Researcher: This site asks a binder to cover greasy helical surfaces while also satisfying the charged side chains among them. The target is a MarR family winged helix-turn-helix transcriptional regulator from Desulfuromonadales, and the design is a 64-residue minibinder.

Target: MEKIERLEHLYPELLGRMGRLRALVHEGIDLTYNQYKTLLTIAASGRCSLGDLGRELEVAMSSASQMVDRLVAQGLVQRQQDADNRRQVIIRLTPRGQALIGELRRGILARYRKLLKALDPAEQEELVTAFESIARILGKVT

Starting binder: SIKFKYTPVDKFEFMLDILEGLFAAQYKTLQLYKAGKLTDEEVEEEFKKHLKKAKKDMDRGVLN

The two are predicted to dock like this:
């Protein structure tokens, strides 16, 4: 119970600081987080079905379809019938969508690199060690 | 089956999403506990569920 009380005190502070950090990293990106994640997931496959997308994002098919519709309307995503399976619709990035996600990846990476470089070497090591501890502990979950 | 090829920055962003989700779920559980709505054993069971989901999500989104 002592550890549980420490976590209760820690979690709202940690979540607030993580949220602010991520907001700074994503500043100026004219997409909702869900739109960003959807584009990034489509980019990662190169081409995928709506079903594949829904499974990867862990959302209902109807939610995935709505996300895709909005991105199609913005000219970032396109649908096409699968030449090999005509009952299947394939989702791909447009050239504009590909350019946008490339820009976003580079910008986000550059901002994380800047934040890391603001830490001294001992702080950088502490951060890496903390993530290694989290990974080790999650590896023990059965 | 379809393969998703994520970049290192994508994987880092997914890891942060998963950790934020884990912390938020555990905080919500602790709020219910302090409100007298959960026993100690129920808190432990909820924490185990949260950790299992985080591990599953890590394995799917970061390591696939």
């Amino acid at each position: 119970m002592e550890k549980i009380e420490r976590l209760e005190h820690l979690y709202p502070e940690l979540l607030g600081r993580m949220g602010r950090l991520r907001a700074l990293v994503h500043e100026g990106i004219d997409l909702t987080y869900n739109q960003y994640k959807t584009l990034l997931t489509i980019a990662a496959s190169g081409r995928c079905s709506l079903g594949d997308l829904g499974r990867e994002l862990e959302v209902a098919m109807s939610s995935a379809s709505q996300m895709v519709d909005r991105l199609v309307a913005q000219g970032l995503v396109q649908r096409q019938q699968d030449a090999d399976n005509r009952r299947q619709v394939i989702i791909r990035l447009t050239p504009r969508g590909q350019a946008l996600i490339g820009e976003l990846r580079r910008g986000i990476l550059a901002r994380y690199r800047k934040l890391l470089k603001a830490l001294d070497p001992a702080e950088q090591e502490e951060l890496v060690t903390a993530f290694e501890s989290i990974a080790r502990i999650l590896g023990k979950v059965t | 089956s379809i393969k998703f090829k994520y970049t290192p920055v994508d994987k880092f962003e997914f890891m942060l999403d998963i950790l934020e989700g884990l912390f938020a779920a555990q905080y919500k559980t602790l709020q219910l506990y302090k409100a007298g709505k959960l026993t100690d054993e129920e808190v432990e069971e909820e924490f185990k569920k949260h950790l299992k989901k985080a591990k599953k999500d890590m394995d799917r989104g970061v390591l696939n």

Modeller: Every structure and binding effect here is predicted by computation, not measured. The binder meets the target through a leading loop and two helices. Each round makes swaps in the working design, the best binder so far.

Researcher: How is binding affected by p.Ile2His + p.Tyr33Val + p.Met58Gly? Loop residue Ile2 rests on target Ser45, Cys48 and Asp52, while binder Tyr33 and Met58 touch target Met1 and Leu138, respectively.

Modeller: Very negatively, in the prediction. The binder cannot be placed reliably, so no contacts explain the loss. The starting design stays.

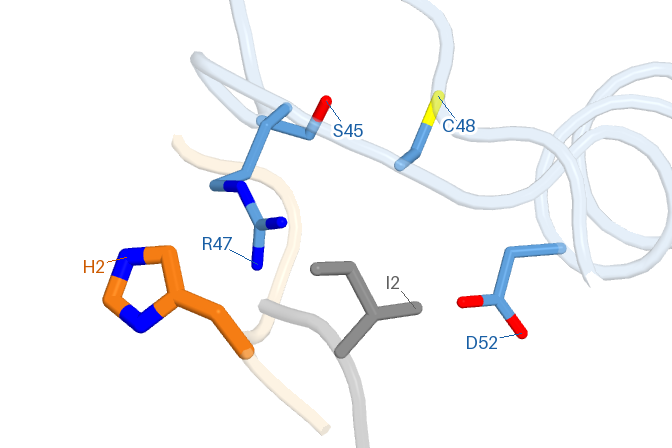
The swap p.Ile2His, old side chain gray and new orange, with target Ser45, Cys48 and Asp52 in blue. Throughout, dashed lines are the polar contacts of just the one model drawn; some don't hold up in repeat predictions, and the text doesn't count them.

Researcher: I need something at least as good as the working design. Does p.Val9Met + p.Lys55Val clear that bar? First-helix Val9 touches target Arg105 and Leu109; second-helix Lys55 touches target Val141.

Modeller: No, it is predicted to fall short. Met9 adds target Ile108 and Val55 shifts to target Thr142, but binder Glu13 loses its salt bridge to target Arg22 and hydrogen bond to target Tyr36. Those losses may outweigh the added packing.

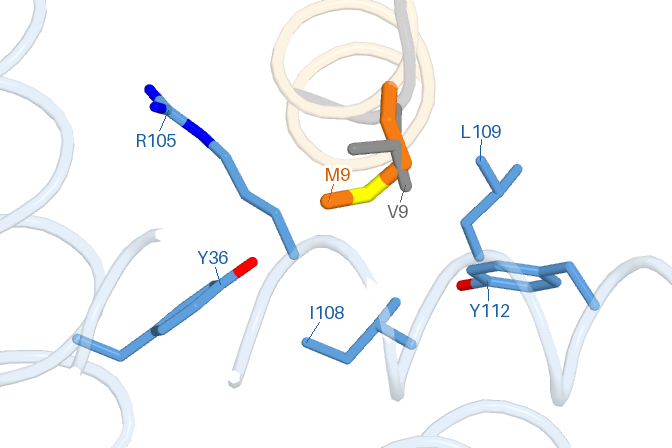
The swap p.Val9Met beside target Arg105, Ile108 and Leu109.

Researcher: Does p.Asp10His + p.Phe23Tyr sacrifice binding strength? In the first helix, Asp10 touches target Leu40 and pairs with target Arg105; Phe23 nestles among target Tyr11, Leu14, Leu15 and Met18.

Modeller: Yes, much predicted strength is sacrificed, and no dependable placement emerges. Removing the acid or pushing a hydroxyl into a greasy patch could each be responsible.

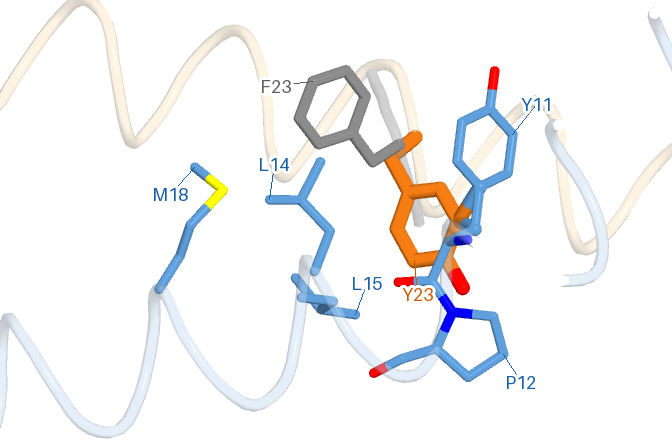
The swap p.Phe23Tyr among target Tyr11, Leu14, Leu15 and Met18.

Researcher: Would p.Gly61Lys tighten or loosen the grip? Gly61, late in the second helix, has no lasting target contact.

Modeller: Tighten it, by prediction, and the swap is kept. Lys61 hydrogen-bonds to the backbone of target Glu56, although some packing elsewhere disappears. That bond probably helps, and lysine may also steady the helix better than flexible glycine.

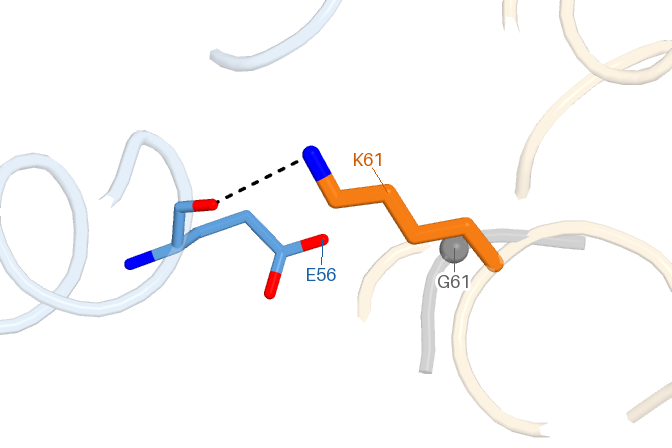
The swap p.Gly61Lys beside target Glu56.

Researcher: Is binding better after p.Leu16Phe + p.Leu30Pro + p.Ala54Met, or not? In the first helix, Leu16 touches target Arg22, Tyr112 and Phe131, and Leu30 touches target Ile4, Leu7 and Glu8. Second-helix Ala54 grazes target Leu138.

Modeller: Not. It is predicted to be far worse. Phe16 moves to target Met18 and Leu21, Pro30 only skims target Glu8, and Met54 settles against target Leu138. Proline may distort the helix, and phenylalanine may be too bulky for leucine's place.

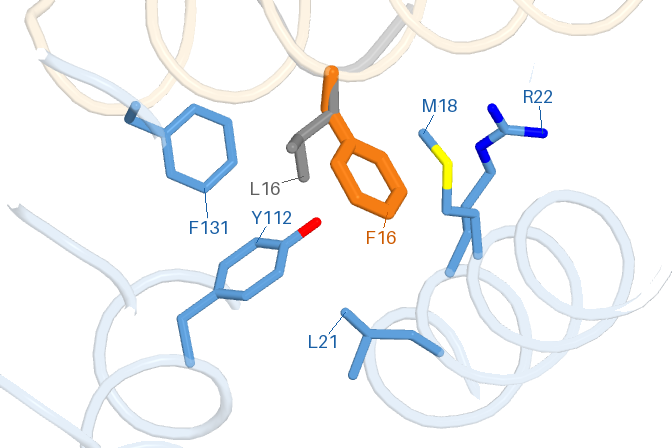
The swap p.Leu16Phe with target Met18, Leu21, Arg22 and Tyr112.

Researcher: How does p.Phe4Lys + p.Thr7Tyr affect binding? In the loop, Phe4 covers target Thr41, Ala44, Ser45, Asp52 and Glu56; Thr7 touches target Arg105.

Modeller: Negatively, as modelled. Lys4 keeps target Ala44 and forms a salt bridge with target Glu56, while Tyr7 stays on target Arg105. The charge pair probably cannot replace the ring's broad coverage, though neither swap is isolated.

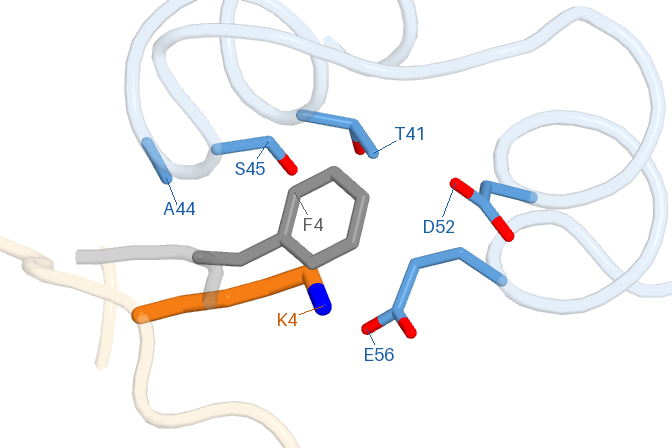
The swap p.Phe4Lys with target Thr41, Ala44 and Glu56.

Researcher: Does p.Tyr33Arg + p.Lys52Leu at least match the working design? Binder Tyr33 now has no consistent partner, and second-helix Lys52 touches target Thr142.

Modeller: Yes, it is predicted to surpass it, and both swaps carry forward. Arg33 grazes target Ile4, Leu52 lies against target Val141 and Thr142, and binder Lys55 gains a hydrogen bond to the target's Val141 backbone. A snugger fit at the target's tail is plausible, but the credit cannot be divided.

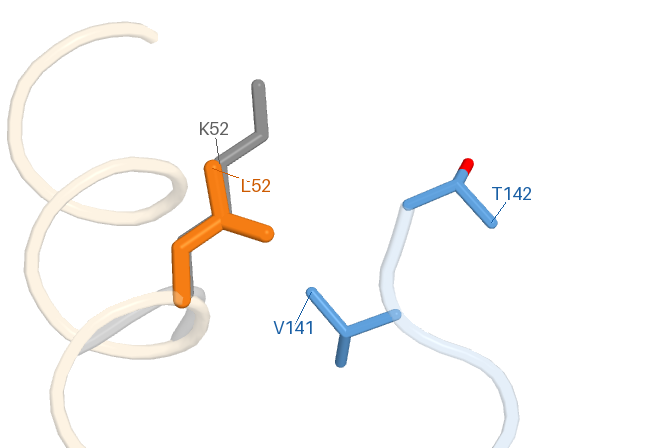
The swap p.Lys52Leu beside target Val141 and Thr142.

Researcher: Does p.Lys5Asn sacrifice strength? The backbone of loop residue Lys5 hydrogen-bonds to that of target Ala44.

Modeller: No, predicted strength is preserved. Asn5 makes the same bond, which presumably depends little on the side chain. A tie leaves the working design unchanged.

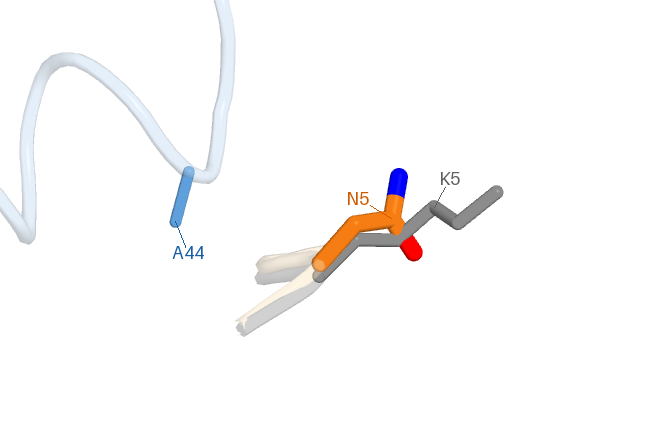
The swap p.Lys5Asn beside target Ala44.

Researcher: Would p.Glu13Leu + p.Glu20Trp tighten or loosen the grip? Both first-helix acids pair with target Arg22. Glu13 also hydrogen-bonds to target His26, Tyr36 and Tyr112; Glu20 touches target Leu15 and Met18.

Modeller: Loosen it greatly, the prediction says. Leu13 meets target Val25, Tyr36 and Ile108. Trp20 lies over target Leu15, Met18 and Arg22, bonding to that leucine's backbone. Both salt bridges vanish, and greasy contacts seem a poor substitute for this polar network.

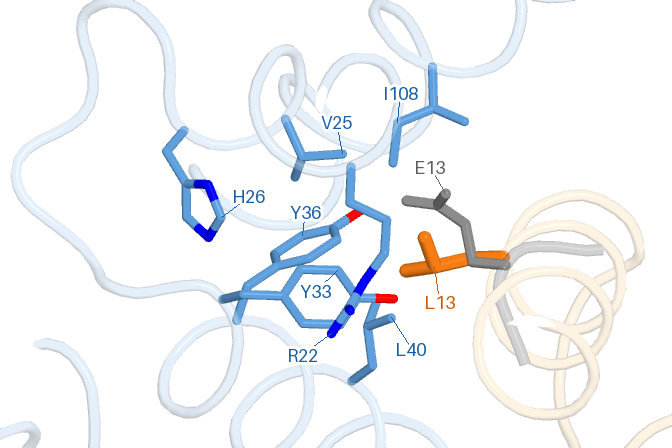
The swap p.Glu13Leu among target Arg22, Val25, His26 and Tyr36.

Researcher: Is binding better after p.Phe4Asn + p.Leu16Arg + p.Glu20Ser? Phe4 covers the patch around target Ala44, Leu16 touches target Arg22, Tyr112 and Phe131, and Glu20 pairs with that arginine.

Modeller: No, it is computed to be worse. Asn4 disengages, Ser20 only brushes target Leu15 and Met18, and Arg16 hydrogen-bonds to target Tyr33 and Tyr112. Lost loop packing could contribute, as could removing an acid and adding positive charge beside target Arg22.

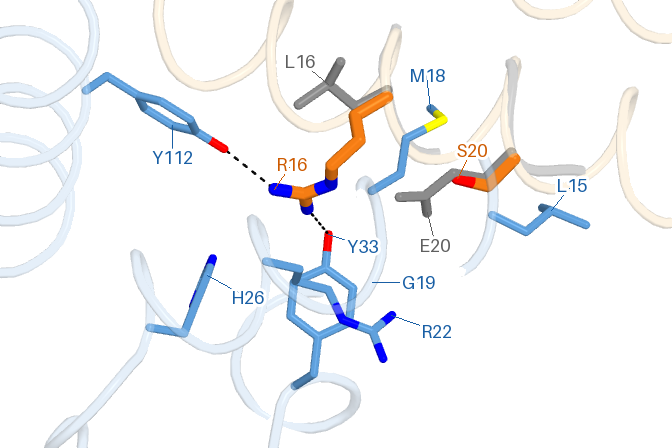
The swaps p.Leu16Arg + p.Glu20Ser with target Met18, Arg22, Tyr33 and Tyr112.

Researcher: How is binding affected by p.Lys48Arg? Second-helix Lys48 just reaches target Thr142.

Modeller: It isn't, really, in the prediction, so Lys48 stays. Arg48 skims target Val141 and Thr142; keeping the same charge at the rim probably changes little.

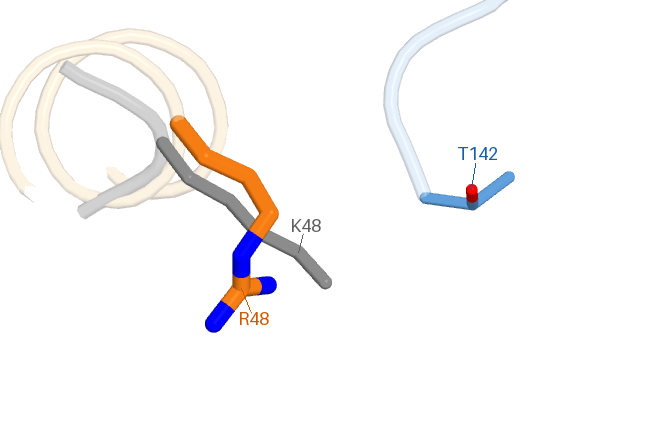
The swap p.Lys48Arg near target Thr142.

Researcher: Does p.Lys3Tyr clear the bar set by the working design? Loop residue Lys3 brushes target Ala44 and Ser45.

Modeller: Yes, it matches it in predicted binding, without replacing it. Tyr3 makes the same faint contacts, so the ring apparently finds little to cover.

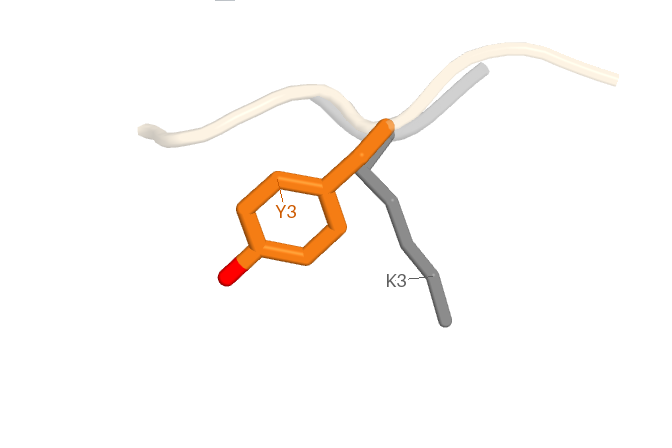
The swap p.Lys3Tyr, with no target residue near enough to draw.

Researcher: Does p.Asp10Tyr + p.Arg33Tyr sacrifice strength? Asp10 touches target Leu40 and pairs with target Arg105; Arg33 grazes target Ile4.

Modeller: Yes, predicted strength drops sharply. Tyr10 contacts target Tyr36, Leu40 and Arg105 and bonds to the target's Ile101 backbone, while binder Tyr33 finds no stable partner. The missing salt bridge is a likely cause, though undoing the earlier swap at 33 may also matter.

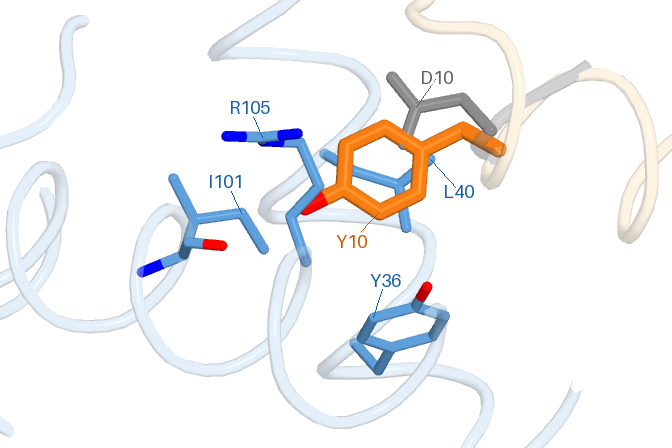
The swap p.Asp10Tyr among target Tyr36, Leu40, Ile101 and Arg105.

Researcher: Would p.Ile2Arg tighten or loosen the grip? Ile2 still rests on target Ser45, Cys48 and Asp52.

Modeller: Likely neither, as modelled, so Ile2 remains. Arg2 gives up those contacts, suggesting that the loop's tip contributes little.

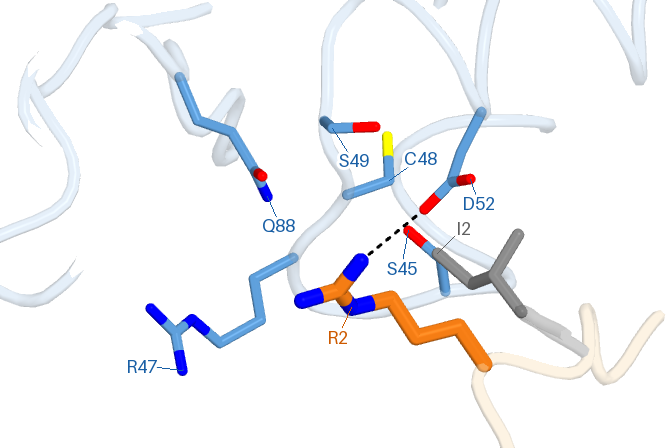
The swap p.Ile2Arg near target Ser45, Cys48 and Asp52.

Researcher: Is binding better after p.Tyr27Leu, or not? First-helix Tyr27 lies against target Glu8, Tyr11 and Pro12.

Modeller: Not better; predicted binding is about unchanged, and Tyr27 stays. Leu27 retains target Tyr11 and Pro12, so a smaller hydrophobic side chain seems sufficient.

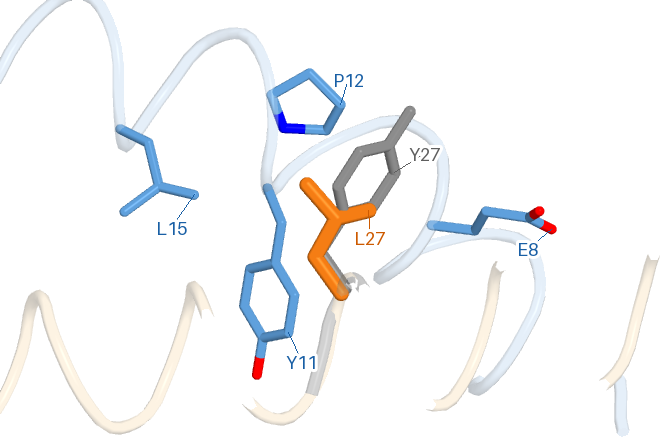
The swap p.Tyr27Leu beside target Glu8, Tyr11 and Pro12.

Researcher: How does p.Lys5Asn + p.Phe14Asn + p.Gln26His affect binding? Lys5 has its backbone bond to target Ala44. In the first helix, Phe14 touches target Leu40, and Gln26 touches and hydrogen-bonds to target Tyr11.

Modeller: Positively, by prediction, and all three are kept. Binder Asn5 and His26 preserve the old contacts, while Asn14 trades packing for a hydrogen bond to target Lys37. Since p.Lys5Asn alone is neutral, the gain probably involves the other swaps: an amide oxygen suits lysine's charged tip, and histidine offers tyrosine a ring to lean on.

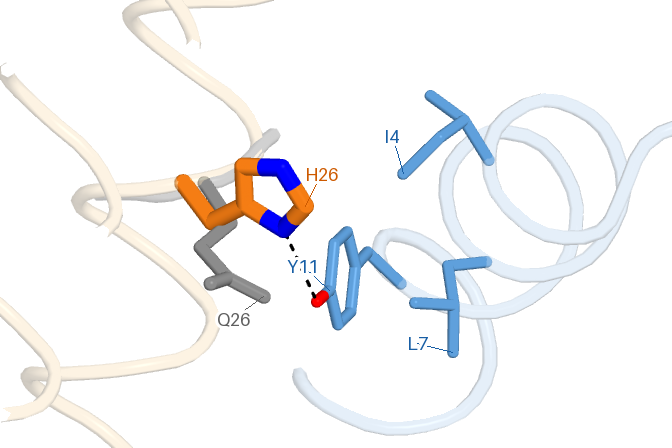
The swap p.Gln26His with target Ile4, Leu7 and Tyr11.

Researcher: Is p.Asp10Glu + p.His26Gln + p.Leu52Glu at least as good as the working design? Asp10 meets target Leu40 and Arg105, binder His26 meets target Tyr11, and Leu52 covers target Val141 and Thr142.

Modeller: No, its predicted binding falls short. Glu10 keeps the salt bridge and Gln26 the hydrogen bond, but Glu52 scarcely reaches the target's tail. Lost hydrophobic contact may explain this, although the longer acid at 10 or the loss of histidine could contribute.

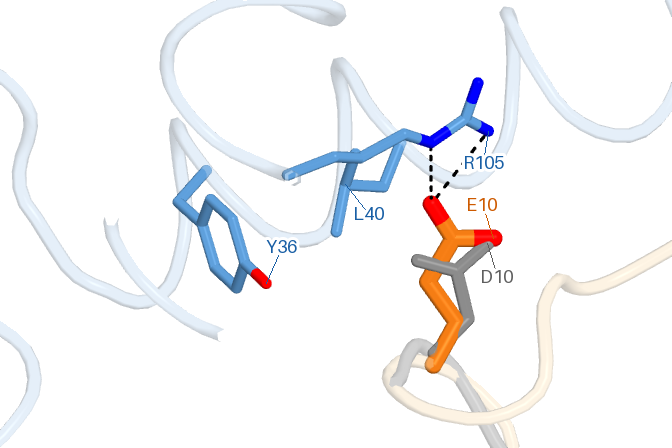
The swap p.Asp10Glu with target Tyr36, Leu40 and Arg105.

Researcher: Which design comes out best overall?

Modeller: The one carrying p.Lys5Asn + p.Phe14Asn + p.Gln26His + p.Tyr33Arg + p.Lys52Leu + p.Gly61Lys. Its predicted binding is far better than the starting design's, and its interface is modelled with confidence.

Final binder: SIKFNYTPVDKFENMLDILEGLFAAHYKTLQLRKAGKLTDEEVEEEFKKHLLKAKKDMDRKVLN

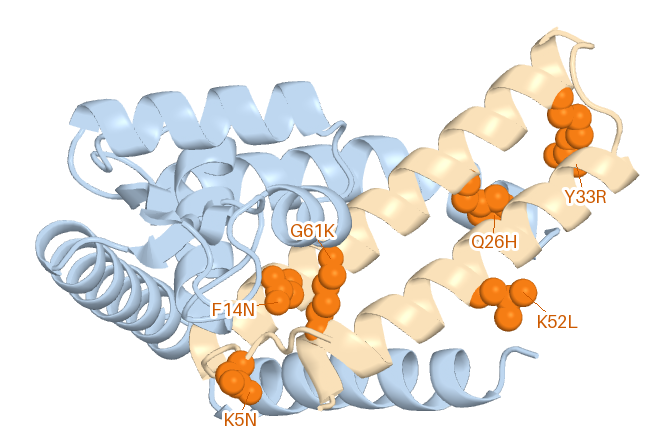
The final complex, target pale blue and binder pale orange, with side chains that differ from the start as orange spheres.

Researcher: What does this target want from a binder?

Modeller: The predictions favor a first helix with an acidic center: Asp10 facing target Arg105, and Glu13, Asp17 and Glu20 around target Arg22. Hydrophobic packing flanks it, with Phe4 near target Ala44, Leu16 against target Tyr112 and Phe131, and Phe23 among target Leu14, Leu15 and Met18. These preferences are inferred from combined swaps, and for Asp17 from contacts alone.

Around that center, the favored design has hydrogen-bonding side chains at binder positions 14, 26 and 61, and leucine at 52 against the target's tail. Only Lys61 shows a predicted gain on its own. Binder positions 2, 3, 5, 27 and 48 tolerate the single swaps tried.

The predictions argue against trading the central acids for greasy or aromatic residues, making Phe4 or Phe23 more polar, putting bulk or positive charge at binder position 16, and placing proline in the first helix. New contacts seem worth little when they cost the charge pairs at the center.